# Tuning a minibinder against bacterial dCTP deaminase

The binder covers a patch of dCTP deaminase made of exposed strands and neighbouring loops, where hydrophobic side chains sit among charged ones. It is a 66-residue minibinder that meets this surface mainly with its first helix and third strand. Nothing here is measured: structures and binding outcomes are all computational predictions.

Target sequence: MSMLTKAEILDLIQANRLTFTPALDEFQLQAHAIDLRLGSTFLIARRWTFNQQGRIALRSDEVENGIAHFDTIELEAGQVFDLLPGESVLVSTLEVIGMPDDLVGQMFPRSSVNRRGLAVELSGIIDAGYEGNLIIPVRNNDISSVVRLYPGERFCQITLTRLAAPADVRRSRYHRRDIATGVQPEQNADEVQLVRAGKLAELKQRYGVATRKDTP

Starting binder: MSIELSPEDEILLRRFLRRFGLDPDDPDNWRVLEAEYVENPDTGISYRVLRFEYDGKKYRITRAEA

Predicted complex (target, then binder):
Amino acid sequence: MSMLTKAEILDLIQANRLTFTPALDEFQLQAHAIDLRLGSTFLIARRWTFNQQGRIALRSDEVENGIAHFDTIELEAGQVFDLLPGESVLVSTLEVIGMPDDLVGQMFPRSSVNRRGLAVELSGIIDAGYEGNLIIPVRNNDISSVVRLYPGERFCQITLTRLAAPADVRRSRYHRRDIATGVQPEQNADEVQLVRAGKLAELKQRYGVATRKDTP
Amino acid sequence: MSIELSPEDEILLRRFLRRFGLDPDDPDNWRVLEAEYVENPDTGISYRVLRFEYDGKKYRITRAEA
């Protein structure tokens, strides 16, 4: 597998096999990487809700009916987002990325984007066939200062690596819809139940790689 | 004139007004432009949508609810 250079990236864009919406500008293309721009949608975790017992605290990993506990703010052109001291939020990229089935991406922070005291916690795989914005956690580690984020600034960097063979993950192209619902939960209910019950050995016995449930 | 807010709308609005350093109890500094609660019939997910304005700047706030 090899990391794509600028020329190879451009070839794929021109062939409409790798897509970005809106289209990239020349400042975003690096020798072997793409700088993505910060979008205008920010997800802020809810800390409290109300139920029959009154106000209760929410866990950060809690999902209710497929919806993570986030509130979204969308900014207009020219507005800024002030990340408060000690605050963590999810940000989106400006670009919707359409990945071909023979590339995998990796996300990295840009050192020049971070303000003093800002931690951009980027680490992730962009799956082959993925279509959507990238959702990225950021934290202001400064205890007393606000860090101002500017929609449109180059925010993160991605690299692209060619897979030895195309991946069969076409279904992922249709995930890119509702950022307002936040992070999507794990989809396999049996896996989630077994893990939460501390039955990892049973999970591996049922779903081990050597056990091919999908083999015809 | 003002837009009528449900108690849940007011909770969401006040959270964001305070986050932006605005006084939720002093409406001379801000006003609500839109308050909606709609359900996507295809997914069953409901959305609480508020828009407010301060100093010529408009903000759109959305909460997804089951």

Each round changes the best design so far, the incumbent, and is judged against it.

## 1. Phe16→Met

Phe16→Met is predicted to improve binding. In the first helix, phenylalanine touches target Ile44, Asp71 and Ile73, while methionine keeps only the last two. Binder Ile61 and Ala64 now reach target Ile73 and Ile67, although binder Ile11 leaves target Phe50. A flexible side chain may let the strand settle closer. Met16 is carried forward.

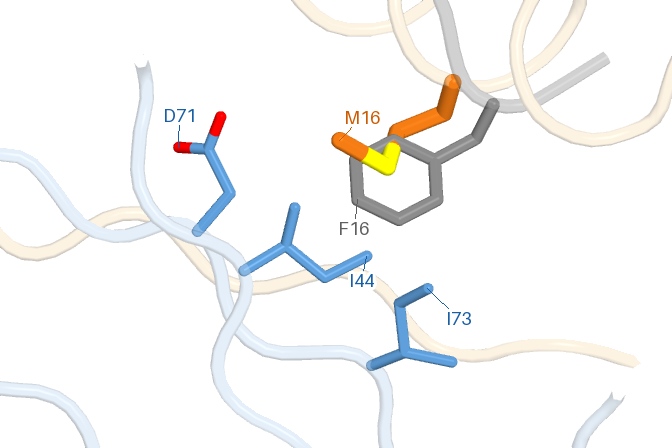
Phe16→Met, with the old side chain gray, the new one orange, and target Ile44, Asp71 and Ile73 blue. Only one of the repeated predictions is pictured each time, with dashes for its possible hydrogen bonds; a bond that most other predictions lack is treated as absent in the text.

## 2. Thr62→Lys

The predicted effect of Thr62→Lys is detrimental. This third-strand position keeps its backbone hydrogen bond with target Thr72, and lysine adds packing and a salt bridge with target Glu74. Those gains don't explain the result, though threonine's preference for strands may matter. Thr62 stays.

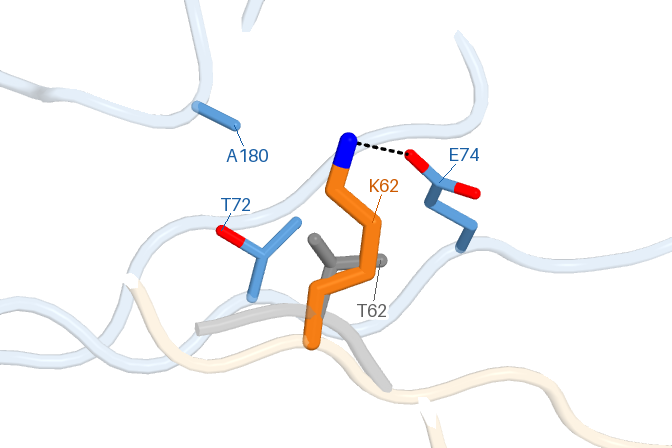
Thr62→Lys beside target Thr72, Glu74 and Ala180.

## 3. Arg60→Lys/Ile61→Val

For Arg60→Lys/Ile61→Val, the computed call is improved binding. Lys60 preserves the third strand's backbone pairing with target Glu74, but rests against that residue where arginine forms a salt bridge. Val61 touches target Ile73, as isoleucine does. Smaller side chains may fit better here, but neither change can be credited alone. Both join the incumbent.

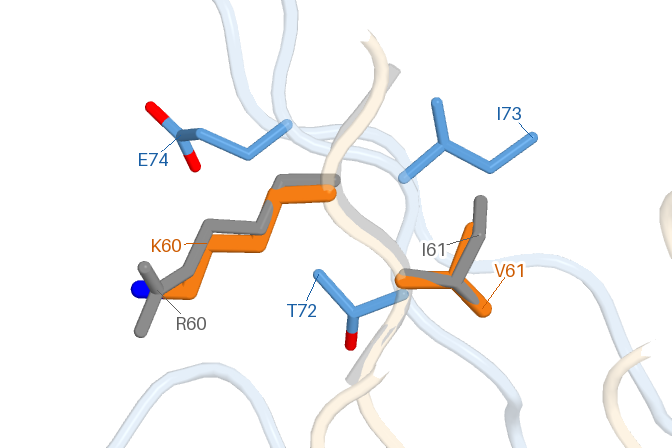
Arg60→Lys/Ile61→Val with target Thr72, Ile73 and Glu74.

## 4. Arg19→Tyr/Lys57→Gln

With Arg19→Tyr/Lys57→Gln, affinity is expected to increase. On the helix, Tyr19 keeps arginine's contacts with target Ile44 and Phe81, adds Ile73, and gives up Leu84 and the Asp82 backbone. The salt bridge to target Glu87 becomes packing plus a hydrogen bond. A ring with a polar tip seems suited to this greasy patch with an acidic rim.

On the third strand, Gln57 hydrogen-bonds to target Gln79, which lysine only grazes. Binder Ala64 also gains a backbone hydrogen bond to target Arg46. Either change could be responsible, and both are kept.

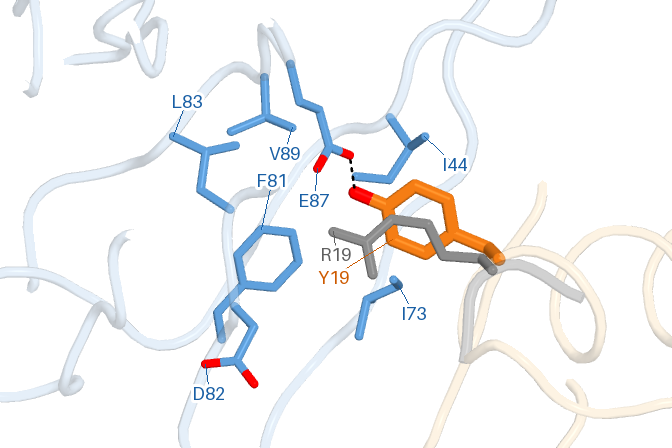
Arg19→Tyr among target residues including Ile44, Ile73, Phe81 and Glu87.

## 5. Lys60→Arg/Ala64→Trp

Lys60→Arg/Ala64→Trp is predicted to weaken binding. Arg60 holds the backbone pairing with target Glu74 but loses the packing. Trp64 keeps the bond to target Arg46 and leans on Ile67. The binder shifts, perhaps to fit the bulky ring, and its Tyr19 loses target Ile73 and the Glu87 hydrogen bond. Neither change is kept.

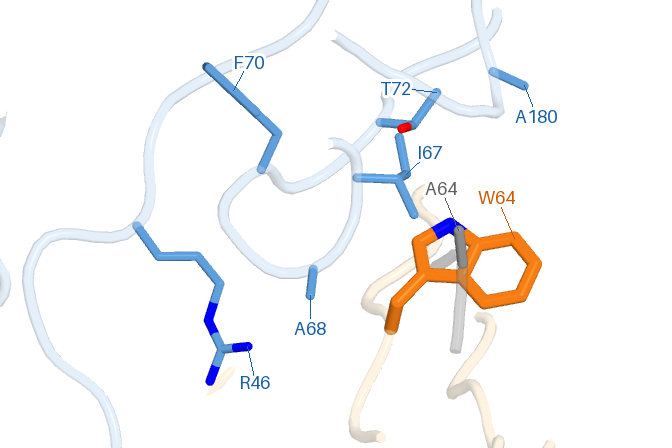
Ala64→Trp near target Arg46, Ile67, Ala68 and Phe70.

## 6. Arg18→Leu

The modelled effect of Arg18→Leu is roughly neutral. Arginine at this helix position has no steady partner, whereas leucine reaches target Trp48. That extra hydrophobic contact apparently adds little, and the incumbent stands.

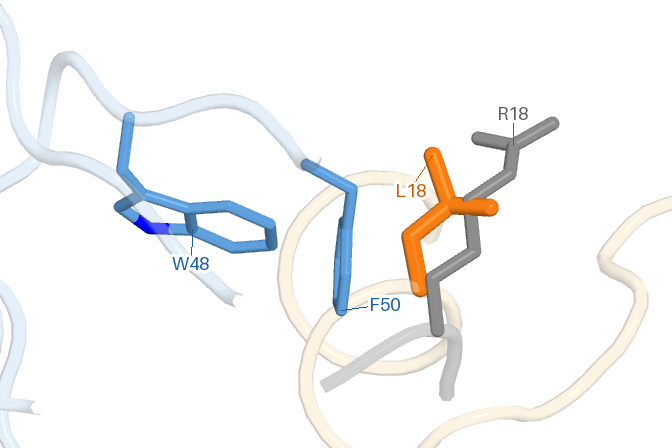
Arg18→Leu with target Trp48 and Phe50.

## 7. Lys58→Arg/Ala64→Pro

For Lys58→Arg/Ala64→Pro, the prediction is much weaker binding. Arg58 retains the backbone hydrogen bond to target Gln79. Pro64 loses the one to target Arg46 and only brushes that residue, Ala68 and Phe70. Proline is a natural suspect in a strand, but this pair can't separate the two changes. Both are dropped.

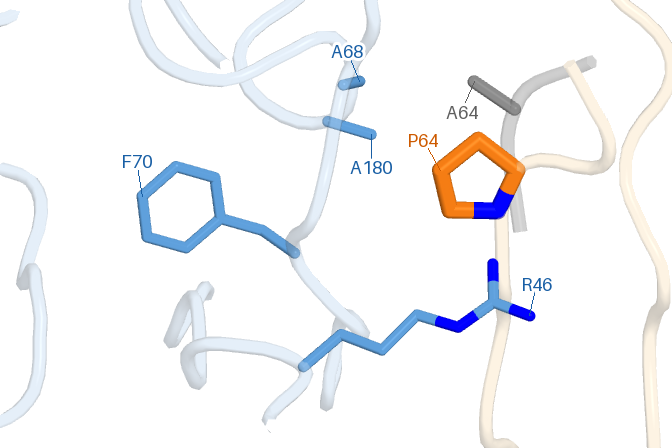
Ala64→Pro with target Arg46, Ala68, Phe70 and Ala180.

## 8. Thr43→Ser

After Thr43→Ser, predicted affinity stays about where it is. Neither residue makes steady contact with the target from this loop. Nearby, binder Ile45 picks up target Ile67 and Thr181 without evident benefit, so Thr43 remains.

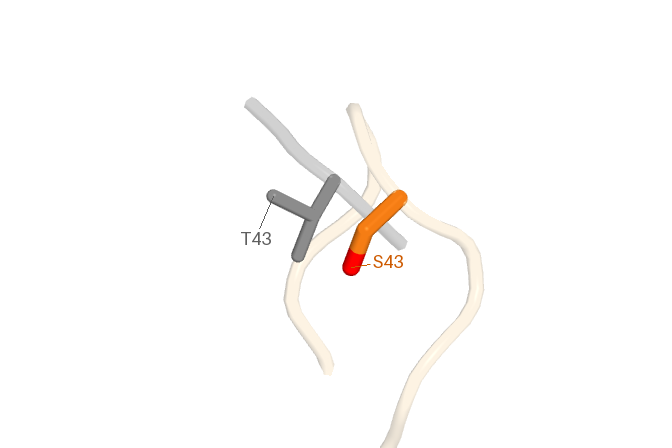
Thr43→Ser, with no target residue close enough to draw.

## 9. Tyr59→Asp/Thr62→Glu

Tyr59→Asp/Thr62→Glu is predicted to weaken binding greatly. In the incumbent, Tyr59 lies against target Leu75 and Gln79, and Thr62 pairs with target Thr72. The variant can't be placed reliably, so its contacts are unknown. Removing a ring and bringing two carboxylates toward an already acidic target strand could both hurt. The incumbent holds.

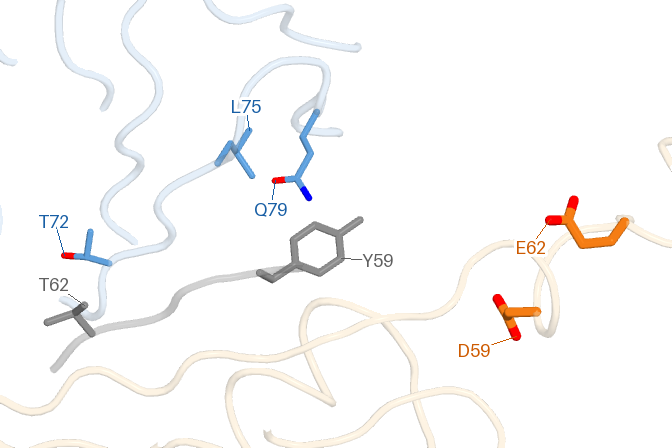
Tyr59→Asp/Thr62→Glu laid onto the incumbent's pose, with target Thr72, Leu75 and Gln79.

## 10. Leu12→Phe/Lys58→Arg

The computed effect of Leu12→Phe/Lys58→Arg is unfavorable. Locally little differs: helix position 12 still touches target Asp71, and position 58 still bonds to target Gln79. However, the binder moves, and Tyr47 on its second strand loses both packing and a hydrogen bond with target Asp178, which may be the cost. The pair is discarded.

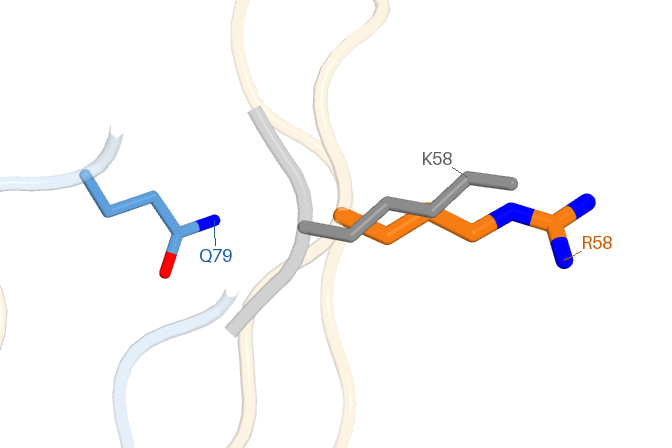
Lys58→Arg next to target Gln79.

## 11. Leu12→Val/Tyr19→Phe

Leu12→Val/Tyr19→Phe comes out weaker than the incumbent in the prediction. The shorter Val12 scarcely reaches target Asp71. Phe19 stays against target Ile44, Phe81 and Glu87 and gains Leu84 and a backbone bond with Asp82, but loses Ile73 and has no hydroxyl for Glu87. Losses at either position could matter, and Leu12 and Tyr19 stay.

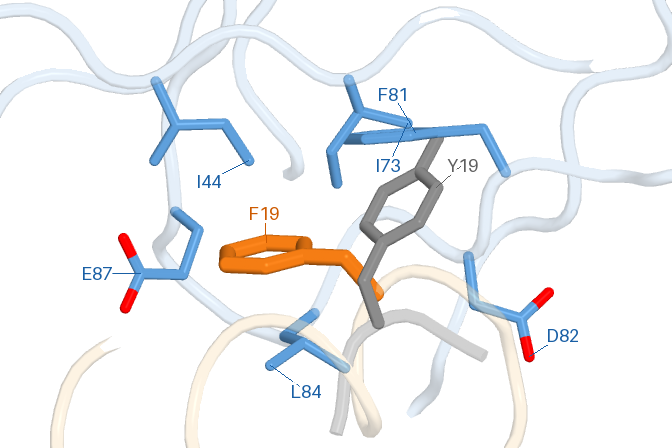
Tyr19→Phe, with the old binder laid onto the new pose, near target Ile44, Ile73, Phe81 and Glu87.

## 12. Tyr19→Lys/Phe20→Val

With Tyr19→Lys/Phe20→Val, affinity is expected to fall sharply. Lys19 keeps target Ile44 and Phe81 and forms a salt bridge with Glu87, but loses Ile73. Val20 still touches target Ile73 with a much smaller side chain. The charge pair apparently can't replace two aromatic rings on the helix, and neither change survives.

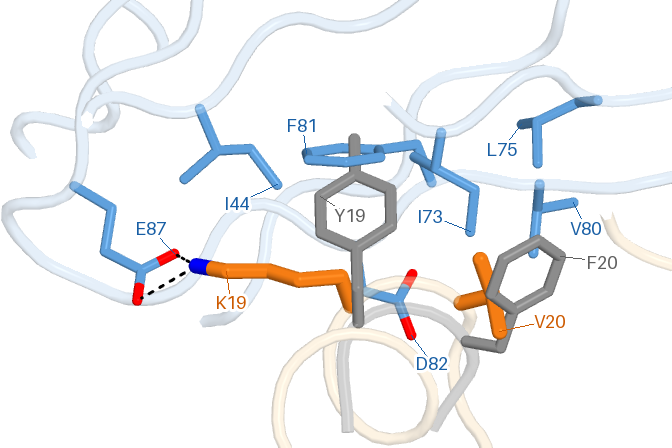
Tyr19→Lys/Phe20→Val, with the old binder laid onto the new pose, near target Ile44, Ile73, Phe81 and Glu87.

## 13. Thr62→Ser/Ala64→Pro

Thr62→Ser/Ala64→Pro greatly weakens modelled binding. Both positions keep their backbone bonds, to target Thr72 and Arg46 respectively, and Pro64 adds target Ile67. The losses lie elsewhere, including binder Gln57's bond to target Gln79 and binder Tyr47's packing against target Asp178. This suggests the binder sits less well overall. The incumbent is unchanged.

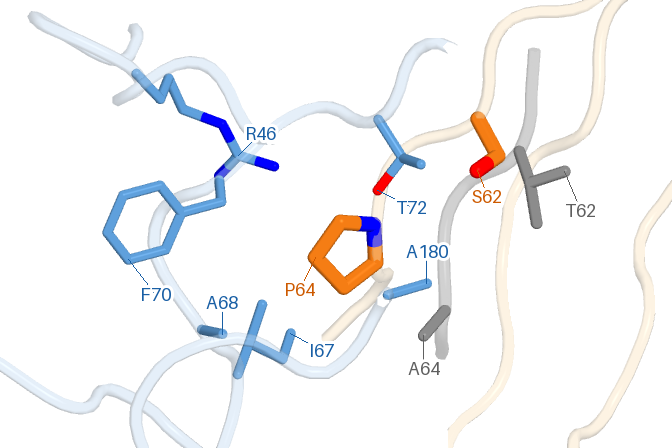
Thr62→Ser/Ala64→Pro near target Arg46, Ile67, Phe70 and Thr72.

## 14. Ala64→Pro

The predicted effect of Ala64→Pro alone is strongly detrimental. Proline keeps the bond to target Arg46 and adds Ala68 and Phe70, but binder Tyr47 lets go of target Asp178, and binder Arg15 no longer rests against target Arg46.

Proline could therefore account for rounds 7 and 13 by itself. Because the bond from position 64 survives in two of the three variants, proline's restricted backbone is a likelier cause than the loss of that bond. Ala64 stays.

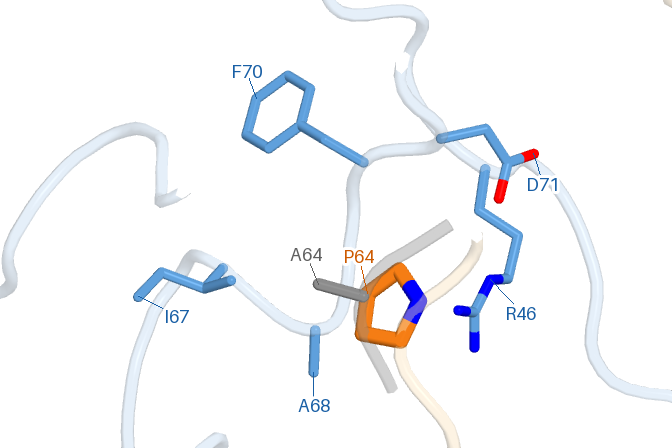
Ala64→Pro, with the old binder laid onto the new pose, beside target Arg46, Ala68 and Phe70.

## 15. Phe20→Glu/Ala64→Val

For Phe20→Glu/Ala64→Val, the computed call is far weaker binding. The incumbent's Phe20 covers target Ile73 and its Ala64 bonds to target Arg46, but the variant has no dependable placement to compare. A charge facing a hydrophobic patch is plausibly costly, though valine may contribute too. Both are set aside.

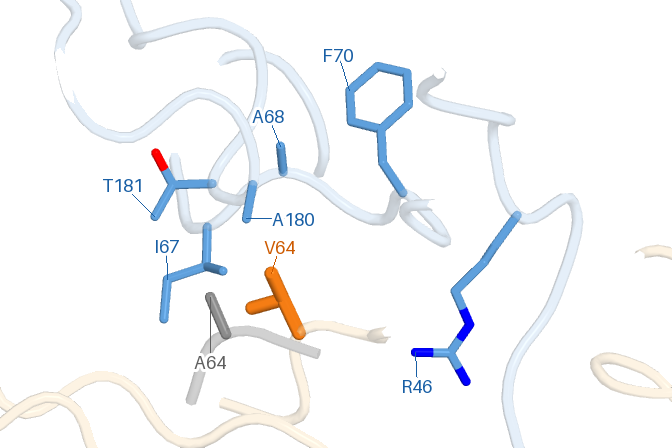
Ala64→Val near target Arg46, Ile67, Ala68 and Phe70.

## 16. Pro27→Ile

With Pro27→Ile, predicted affinity drops steeply. Neither residue has a steady target contact, yet the binder shifts and its Tyr47 parts from target Asp178. The effect looks indirect: proline may stiffen this loop and so help position the first helix. Pro27 is retained.

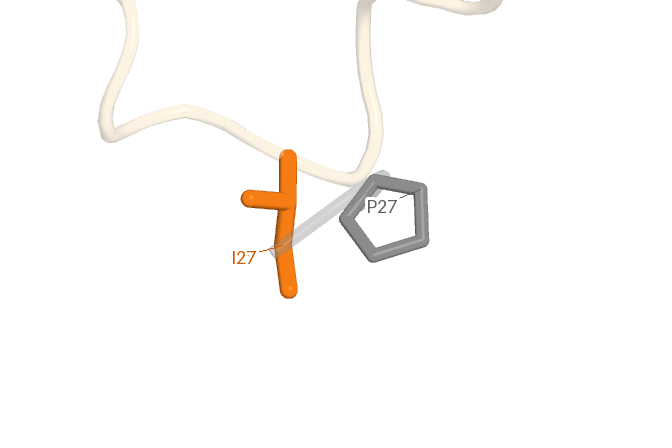
Pro27→Ile, with no target residue near enough to show.

## 17. Arg15→Ala

Arg15→Ala is predicted to leave binding about the same. From the helix, arginine hydrogen-bonds to the backbone of target Ala45 and Arg46, lies against Arg46, and forms a salt bridge with Asp71. Alanine does none of this. New contacts, such as binder Phe20 with target Phe81, might compensate, but the contacts don't really explain the tie. Arg15 stays.

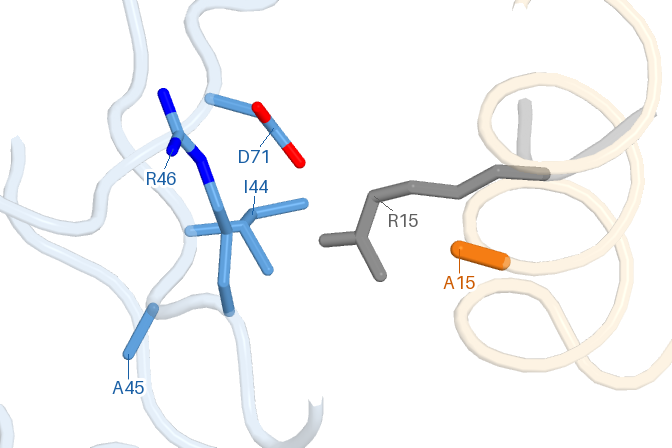
Arg15→Ala with target Ile44, Ala45, Arg46 and Asp71.

## What this target wants

The best design is the one from round 4, carrying Phe16→Met/Arg19→Tyr/Lys57→Gln/Arg60→Lys/Ile61→Val. It is predicted to bind far better than the start, with a confidently modelled interface.

Final binder: MSIELSPEDEILLRRMLRYFGLDPDDPDNWRVLEAEYVENPDTGISYRVLRFEYDGQKYKVTRAEA

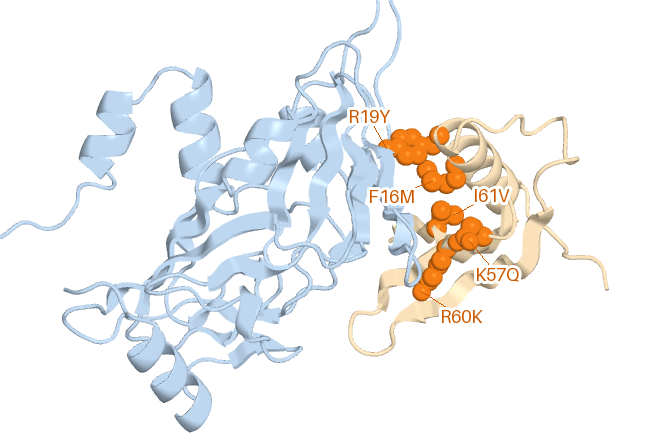
The final complex, with the target pale blue, the binder pale orange, and side chains that differ from the start as orange spheres.

The predictions favor a helix that covers target Ile44, Ile73 and Phe81 with a flexible Met16, an aromatic Phe20, and a Tyr19 whose hydroxyl can reach target Glu87. Beside it, they favor a strand whose positions 60 and 62 pair with the backbone of target Glu74 and Thr72. That strand does best with polar Gln57 and aromatic Tyr59 at target Gln79, followed by Lys60, beta-branched Val61 and Thr62, and a small Ala64. Of the retained changes, only Met16 is tested alone.

The predictions argue against proline at binder position 64, isoleucine in place of Pro27, and lysine at 62. Paired changes that swap the binder's rings at 19, 20 or 59 for charged residues also fare very poorly. Binder Tyr47's hold on target Asp178 looks worth preserving, since many weaker variants loosen it. An added contact alone is no guarantee of better predicted binding, so check what the rest of the interface gives up for it.